Student: Which surface of the target does this binder cover?

Tutor: The target is a probable Brix domain-containing ribosomal biogenesis protein from Methanobacteriaceae. The 63-residue minibinder lays its first two helices across a target helix and a nearby loop, a patch mixing charged and hydrophobic side chains. All structures and binding outcomes here are computed predictions, not measurements.

Student: The target sequence is: MLITTSRKPSQRTRSFCKSLNRVLKSEYTNRGKMSIRDVLLKSSESGFNKTAIISETKGNPSRIDFYDKKGDILISLDVTVSVPVSKGRVKKRDLAFRCEVDDLSNLGEKLVEILDIPKCRDDSKQENILLLKKGNSEKKAVLKFYDSNGEDTGPRIYILKTGDCKSGFVL

The starting binder is: MTLQEEKRAFYARFERERGRPLTEAEKDAYSDFNLYAGSKVEQGEITEAEYAAQLDAFMRSLQ

The predicted pose of the binder on its target:
């Protein structure tokens, strides 16, 4: 997956993208002067079939748009993020996805496909996973990474709402 | 105008002018045209007039 940003990203947004790139099978590239079309063409030419564009509000990451090769939005996530100091190692090729609750199974299926992370077969596995869990009343869901020792690592992504190109944003 | 808004506008124009929806194959072909030709006009490699002519030729190539 190619990862980039809106134009003129803050240091916080750059740090978030680098933290994602540390834990995902991805390449982070600077947005520069590229249009969205240029980004999508660069992604395809680099051999990727998915592209993530991180947008910000007041210098904080606030939305992730996932594009296919054709420039269609597969899903959009309205987010807040945390980039912890912890830098525990994730084995990217062995990263597995686990969804904590059935309520999030539709979102989980989309993320499995988009991120190219296979579902975890072992419901008790706590190491080298991406966990989708239920949030509180203000945050619909949380994405958390766990390192090869089962400790919190990488970015934490709080999902406020989701949308796609077929149904628009759900608010 | 977003890419999604441009796609919807083209789909509506095609349905209005040709009396049928685009096929999925035709939507894929439009997506490729939109990315490549749209990038060229944004980079100044072709003019807006050249882009408009290429879009009209693309639309005529569809049955």
């Amino acid at each position: 997956m190619l990862i980039t940003t809106s134009r003129k990203p803050s240091q916080r947004t750059r740090s978030f993208c680098k933290s994602l790139n540390r834990v995902l099978k991805s390449e982070y590239t600077n947005r520069g002067k590229m249009s969205i079309r240029d980004v999508l063409l660069k992604s395809s030419e680099s051999g990727f079939n998915k592209t993530a564009i991180i947008s910000e509000t007041k210098g904080n990451p606030s939305r992730i748009d996932f594009y296919d090769k054709k420039g269609d939005i597969l899903i959009s996530l309205d987010v807040t993020v945390s980039v912890p100091v912890s830098k525990g190692r994730v084995k990217k090729r062995d990263l597995a996805f686990r969804c904590e609750v059935d309520d999030l199974s539709n979102l989980g299926e989309k993320l499995v496909e988009i991120l190219d992370i296979p579902k975890c077969r072992d419901d008790s596995k706590q190491e080298n996973i991406l966990l989708l869990k239920k949030g509180n009343s203000e945050k619909k869901a949380v994405l958390k990474f766990y390192d090869s020792n089962g400790e919190d690592t990488g970015p934490r992504i709080y999902i406020l709402k989701t949308g796609d190109c077929k149904s628009g944003f759900v608010l | 105008m977003t890419l999604q808004e441009e796609k919807r506008a083209f789909y509506a124009r095609f349905e209005r002018e040709r009396g049928r929806p685009l096929t999925e194959a035709e939507k894929d072909a439009y997506s490729d045209f939109n990315l490549y030709a749209g990038s060229k006009v944004e980079q100044g490699e072709i003019t807006e007039a050249e882009y408009a002519a290429q879009l009209d030729a693309f639309m005529r190539s569809l049955q």

Each step mutates the best design so far, the parent. Does Y36R improve predicted binding?

Tutor: Yes, and it becomes the parent. On binder helix 2, tyrosine and arginine both rest against target L41, so the contacts don't explain the gain.

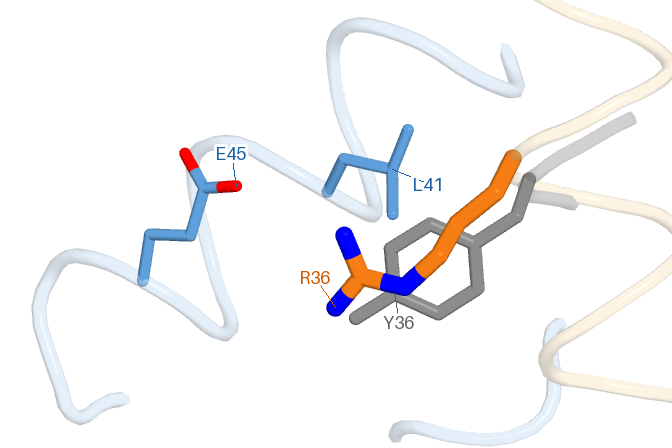
Y36R near target L41 and E45, with the old side chain gray, the new one orange and target residues blue. Each close-up shows one of several predicted models, with close polar atoms joined by dashes; the description keeps to bonds found in a majority of the models.

Student: Does K27E reduce the modelled affinity?

Tutor: It does, so the parent stays. Binder K27, on helix 2, has no stable contact, and glutamate only grazes target K70. The cause of the loss is unclear.

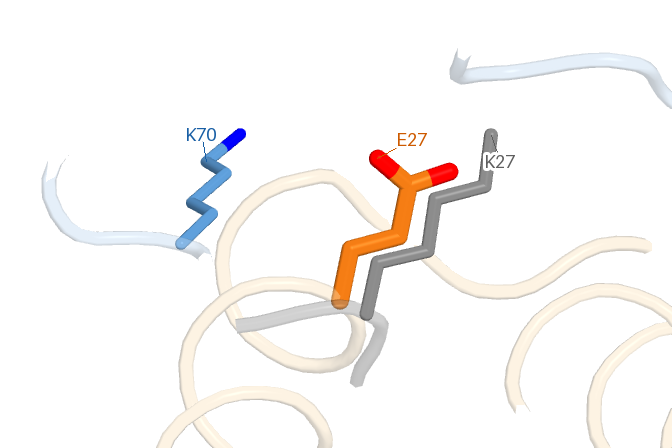
K27E beside target K70.

Student: How would you characterise T2V+E42R?

Tutor: Greatly impaired binding is predicted, with no reliable placement on the target. Binder T2 has no lasting contact, but E42 hydrogen-bonds to target S35 and forms a salt bridge with R37. An arginine facing R37 may be repelled.

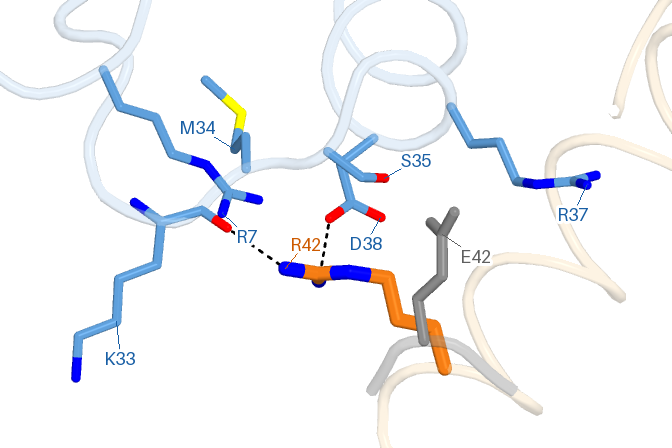
E42R with target S35, R37 and D38.

Student: Is T2L+R36W likely to reinforce the interaction?

Tutor: No, it is predicted to undermine it. Binder loop position 2 stays free of stable contacts, while tryptophan only brushes target L41, where arginine packs. Poorer packing may contribute.

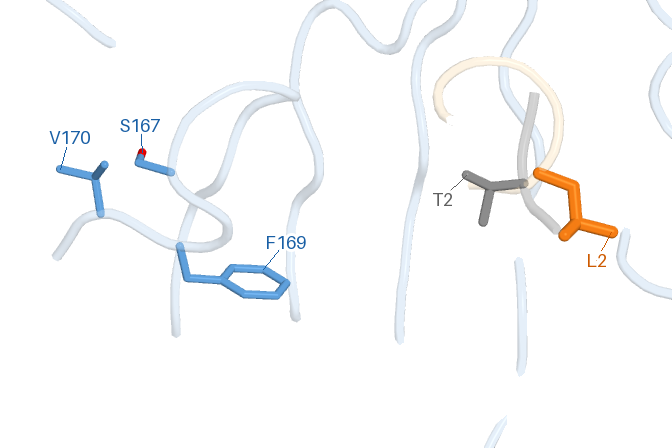
T2L near target S167, F169 and V170.

Student: Is R36V+E42D positive, negative or null for predicted affinity?

Tutor: Negative, most likely. Valine hardly reaches target L41. Aspartate keeps the bonds to target S35 and R37, but binder N34 loses its backbone hydrogen bond to R37. Either shorter side chain could be responsible.

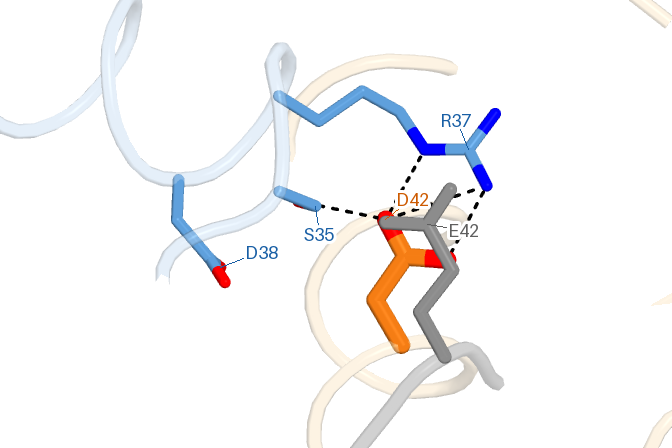
E42D with target S35, R37 and D38.

Student: Does Q4T+E6R improve binding?

Tutor: No, predicted binding is far worse, and the docking is uncertain. On the parent's helix 1, Q4 hydrogen-bonds to the target's G71 backbone and E6 pairs with target R37. Threonine may fall short, and arginine may repel R37.

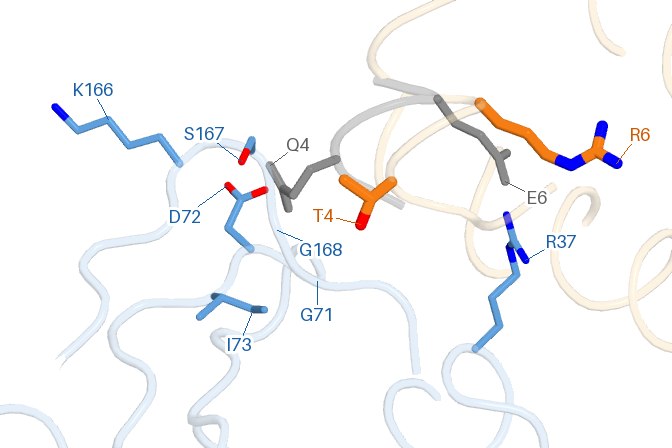
Q4T+E6R laid onto the parent's pose, with target R37, G71 and D72.

Student: Does Q4E+D28K reduce the expected affinity?

Tutor: Yes, sharply, leaving no dependable pose. Glutamate cannot donate a hydrogen bond to target G71 as glutamine can. On binder helix 2, lysine replaces the salt-bridge partner of target K70 with a like charge. Both could hurt.

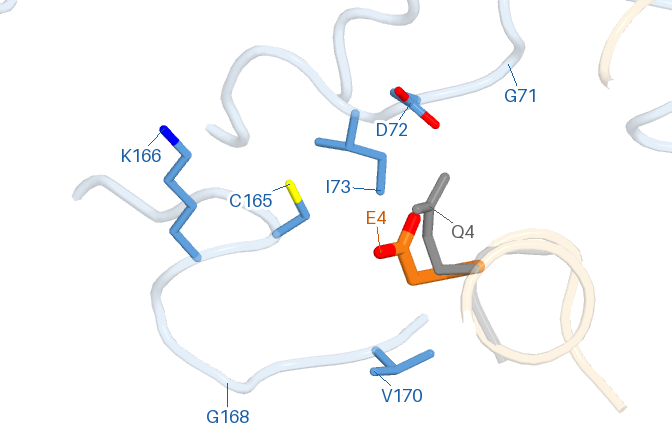
Q4E near target G71, D72 and I73.

Student: What is the binding outcome of L3H+Q4M+E42Q?

Tutor: Severely impaired in the prediction, with no clear binding mode. In the parent, L3 packs against target R37, E42 pairs with its charge, and Q4 bonds to target G71. All three change together, so the blame can't be divided.

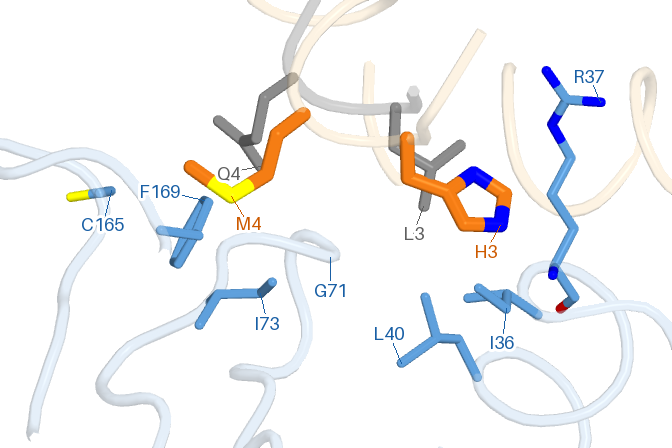
L3H+Q4M with target R37, G71 and I73.

Student: Is E6K+N34M likely to strengthen the interaction?

Tutor: No, it is expected to weaken it greatly, and no convincing pose emerges. Lysine puts a positive charge where binder E6 pairs with target R37. Binder N34 holds R37 through a backbone hydrogen bond, so methionine's effect is harder to infer.

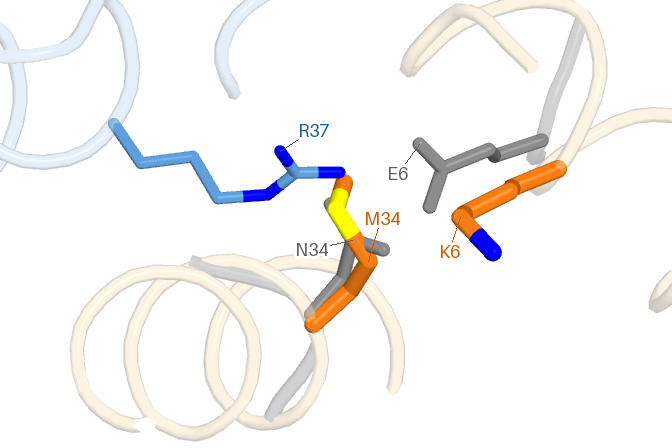
E6K+N34M laid onto the parent's pose beside target R37.

Student: How do you rate L22M+S31G for affinity?

Tutor: Positive, by prediction, and both carry forward. Binder loop position 22 makes no stable contact either way, and glycine on helix 2 loses most of serine's packing against target K70. Elsewhere, binder Q4, K7 and Y11 gain contacts with target I73, G71 and D72 respectively, while binder E42 stops packing against target R37 and Q43 loses its bond to target D38. The binder may settle toward the target loop.

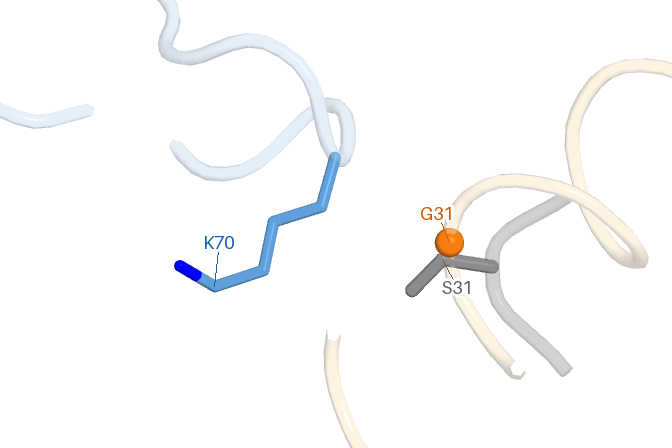
S31G beside target K70.

Student: Does K27E+S39Y improve predicted binding?

Tutor: Yes, and this is the new parent. On helix 2, tyrosine trades serine's hydrogen bond to target D38 for packing against D38 and L41. Binder E27 adds salt bridges to target K70 and K166, though it lies near the like-charged D72, and binder E24 loses its bridge to K70. K27E alone hurts an earlier parent, so either the tyrosine or the changed background may make the difference.

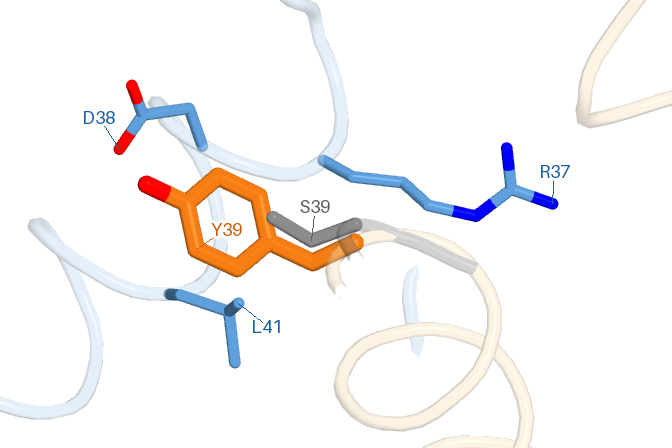
S39Y with target R37, D38 and L41.

Student: Does D32R+Q43E+A49E reduce affinity?

Tutor: No, the computed affinity is about the same, so the parent stays. These positions on helices 2 and 3 have no lasting target contacts before or after, though binder R36 stops packing against target L41.

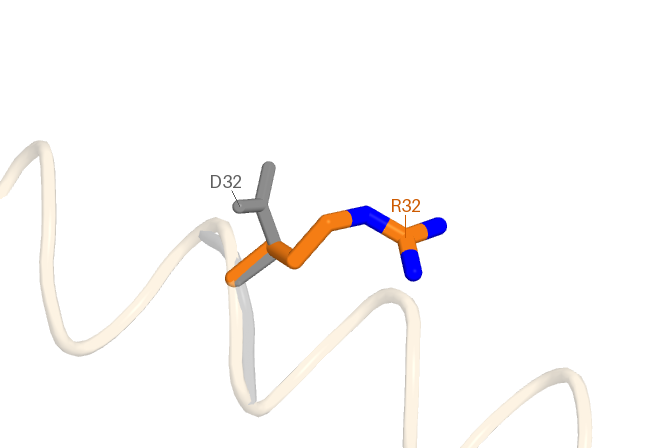
D32R, with no target residue close enough to draw.

Student: How would you characterise Q4L+L35Y?

Tutor: Predicted binding is heavily impaired, and the placement is unreliable. Leucine's side chain cannot make glutamine's hydrogen bonds to the target backbone at G71 and I73. Binder L35 nestles against target R37, L40 and L41, where tyrosine may be too bulky.

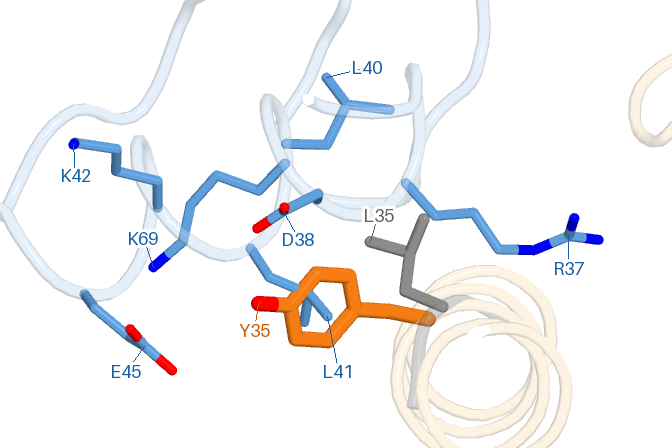
L35Y laid onto the parent's pose, with target R37, L40 and L41.

Student: Is R8Y+Y11H+R36A likely to reinforce the interaction?

Tutor: No, it is predicted to undermine it badly, leaving the pose unresolved. In the parent, R8 bonds to the target's C165 backbone, Y11 bonds to and packs against target D72, and R36 leans on target L41. Losing any of these could matter.

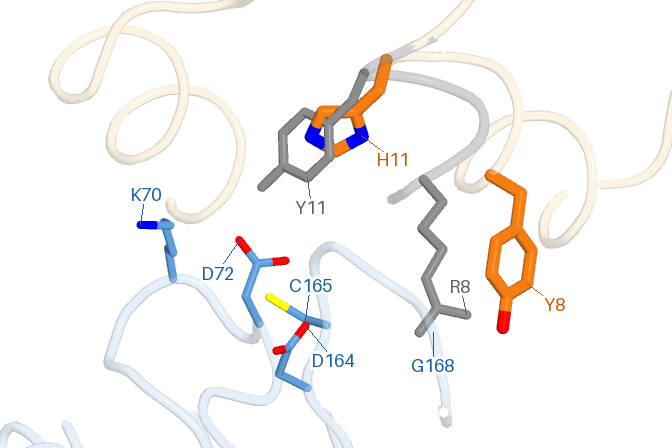
R8Y+Y11H laid onto the parent's pose, with target D72 and C165.

Student: Is A49E alone positive, negative or null?

Tutor: Most likely null for predicted affinity, so it isn't kept. Neither side chain at this helix 3 position engages the target.

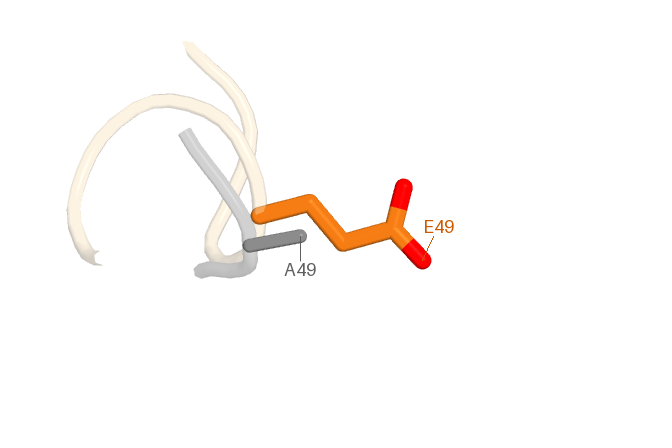
A49E, with no target residue near enough to show.

Student: Does E15A+D32R+A49E improve binding?

Tutor: Yes, in the prediction, and all three join the parent. None has a stable target contact before or after, and binder R36 lets go of target L41, so the contacts offer no explanation. The other two appear in neutral steps, which hints at E15A on helix 1, but no variant isolates it.

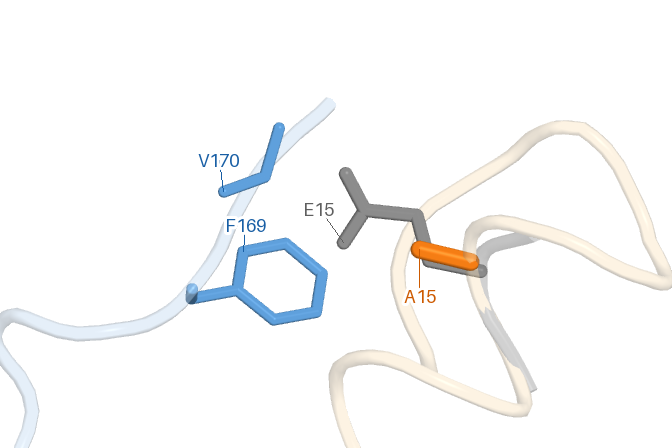
E15A near target F169 and V170.

Student: Does N34E+E42D lower the modelled affinity?

Tutor: Yes, steeply, with no trustworthy pose. Binder N34 hydrogen-bonds to target R37, while binder E42 holds both S35 and R37. Extra negative charge might seem to suit an arginine, but reach and geometry probably matter too.

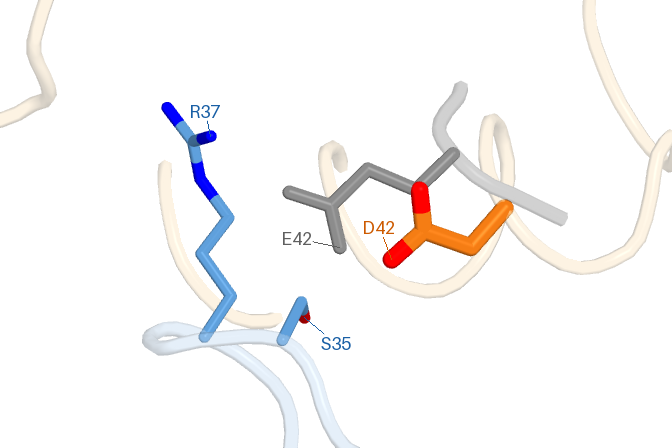
E42D laid onto the parent's pose, with target S35 and R37.

Student: What is the binding outcome of K7N+E27D+D28N?

Tutor: Impaired, as predicted. On helix 1, asparagine keeps the bond to the target's K70 backbone but swaps a salt bridge and packing at D72 for a hydrogen bond. Binder D27 still pairs with target K70, while N28 loses a faint touch there. Binder Q4 and N34 also shed hydrogen bonds, so the loss may be spread out.

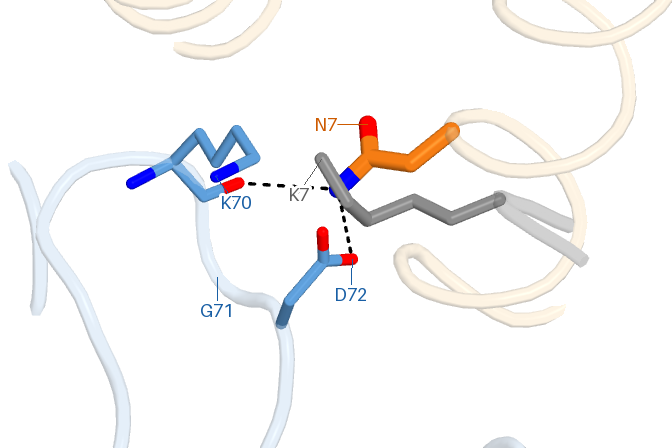
K7N with target K70, G71 and D72.

Student: Is E6Y+N34Y likely to strengthen the interaction?

Tutor: No, it is expected to be far weaker, with no settled binding mode. Both parent residues make polar contacts with target R37. Two bulky, neutral rings would remove a salt bridge and may crowd that arginine.

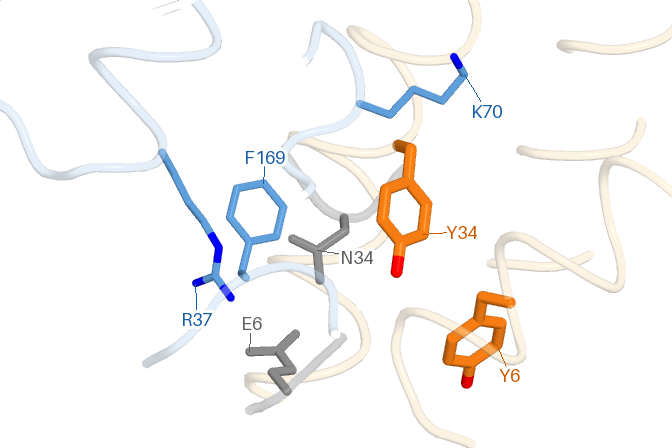
E6Y+N34Y with target R37, K70 and F169.

Student: Which design comes out best overall?

Tutor: The one carrying E15A+L22M+K27E+S31G+D32R+Y36R+S39Y+A49E. It is predicted to bind far better than the start, with a confidently modelled interface.

Its sequence is: MTLQEEKRAFYARFARERGRPMTEAEEDAYGRFNLRAGYKVEQGEITEEEYAAQLDAFMRSLQ

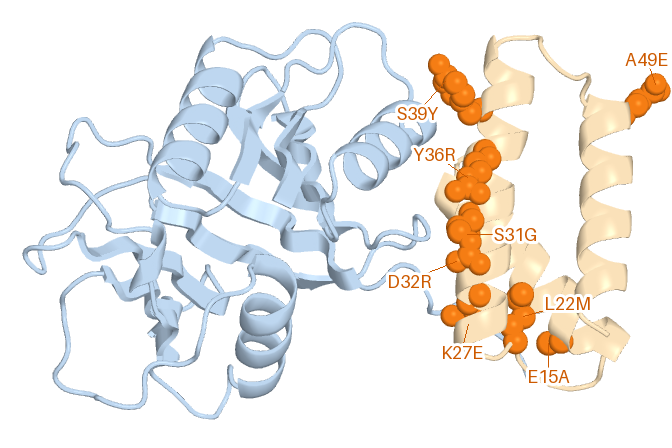
The final complex, with the target pale blue, the binder pale orange and side chains that differ from the start as orange spheres.

Student: So what does this target want from a binder?

Tutor: The predictions favor surrounding target R37 with glutamates at binder positions 6 and 42 and asparagine at 34. Beside them, they favor leucine at 35 against target L40 and L41, and tyrosine at 39 over target D38 and L41.

For the target loop from K70 to I73, they favor polar binder residues: Q4 bonding to the backbone, K7 and Y11 holding target D72, and, in the final background, E27 pairing with target K70. Binder R8 adds a bond to the target's C165 backbone.

They disfavor positive charges at binder positions 6 and 42, shortening 7 or 42, replacing Q4, and aromatic bulk at 6, 34 or 35. Those warnings come from combined mutations, so each position's share remains an inference.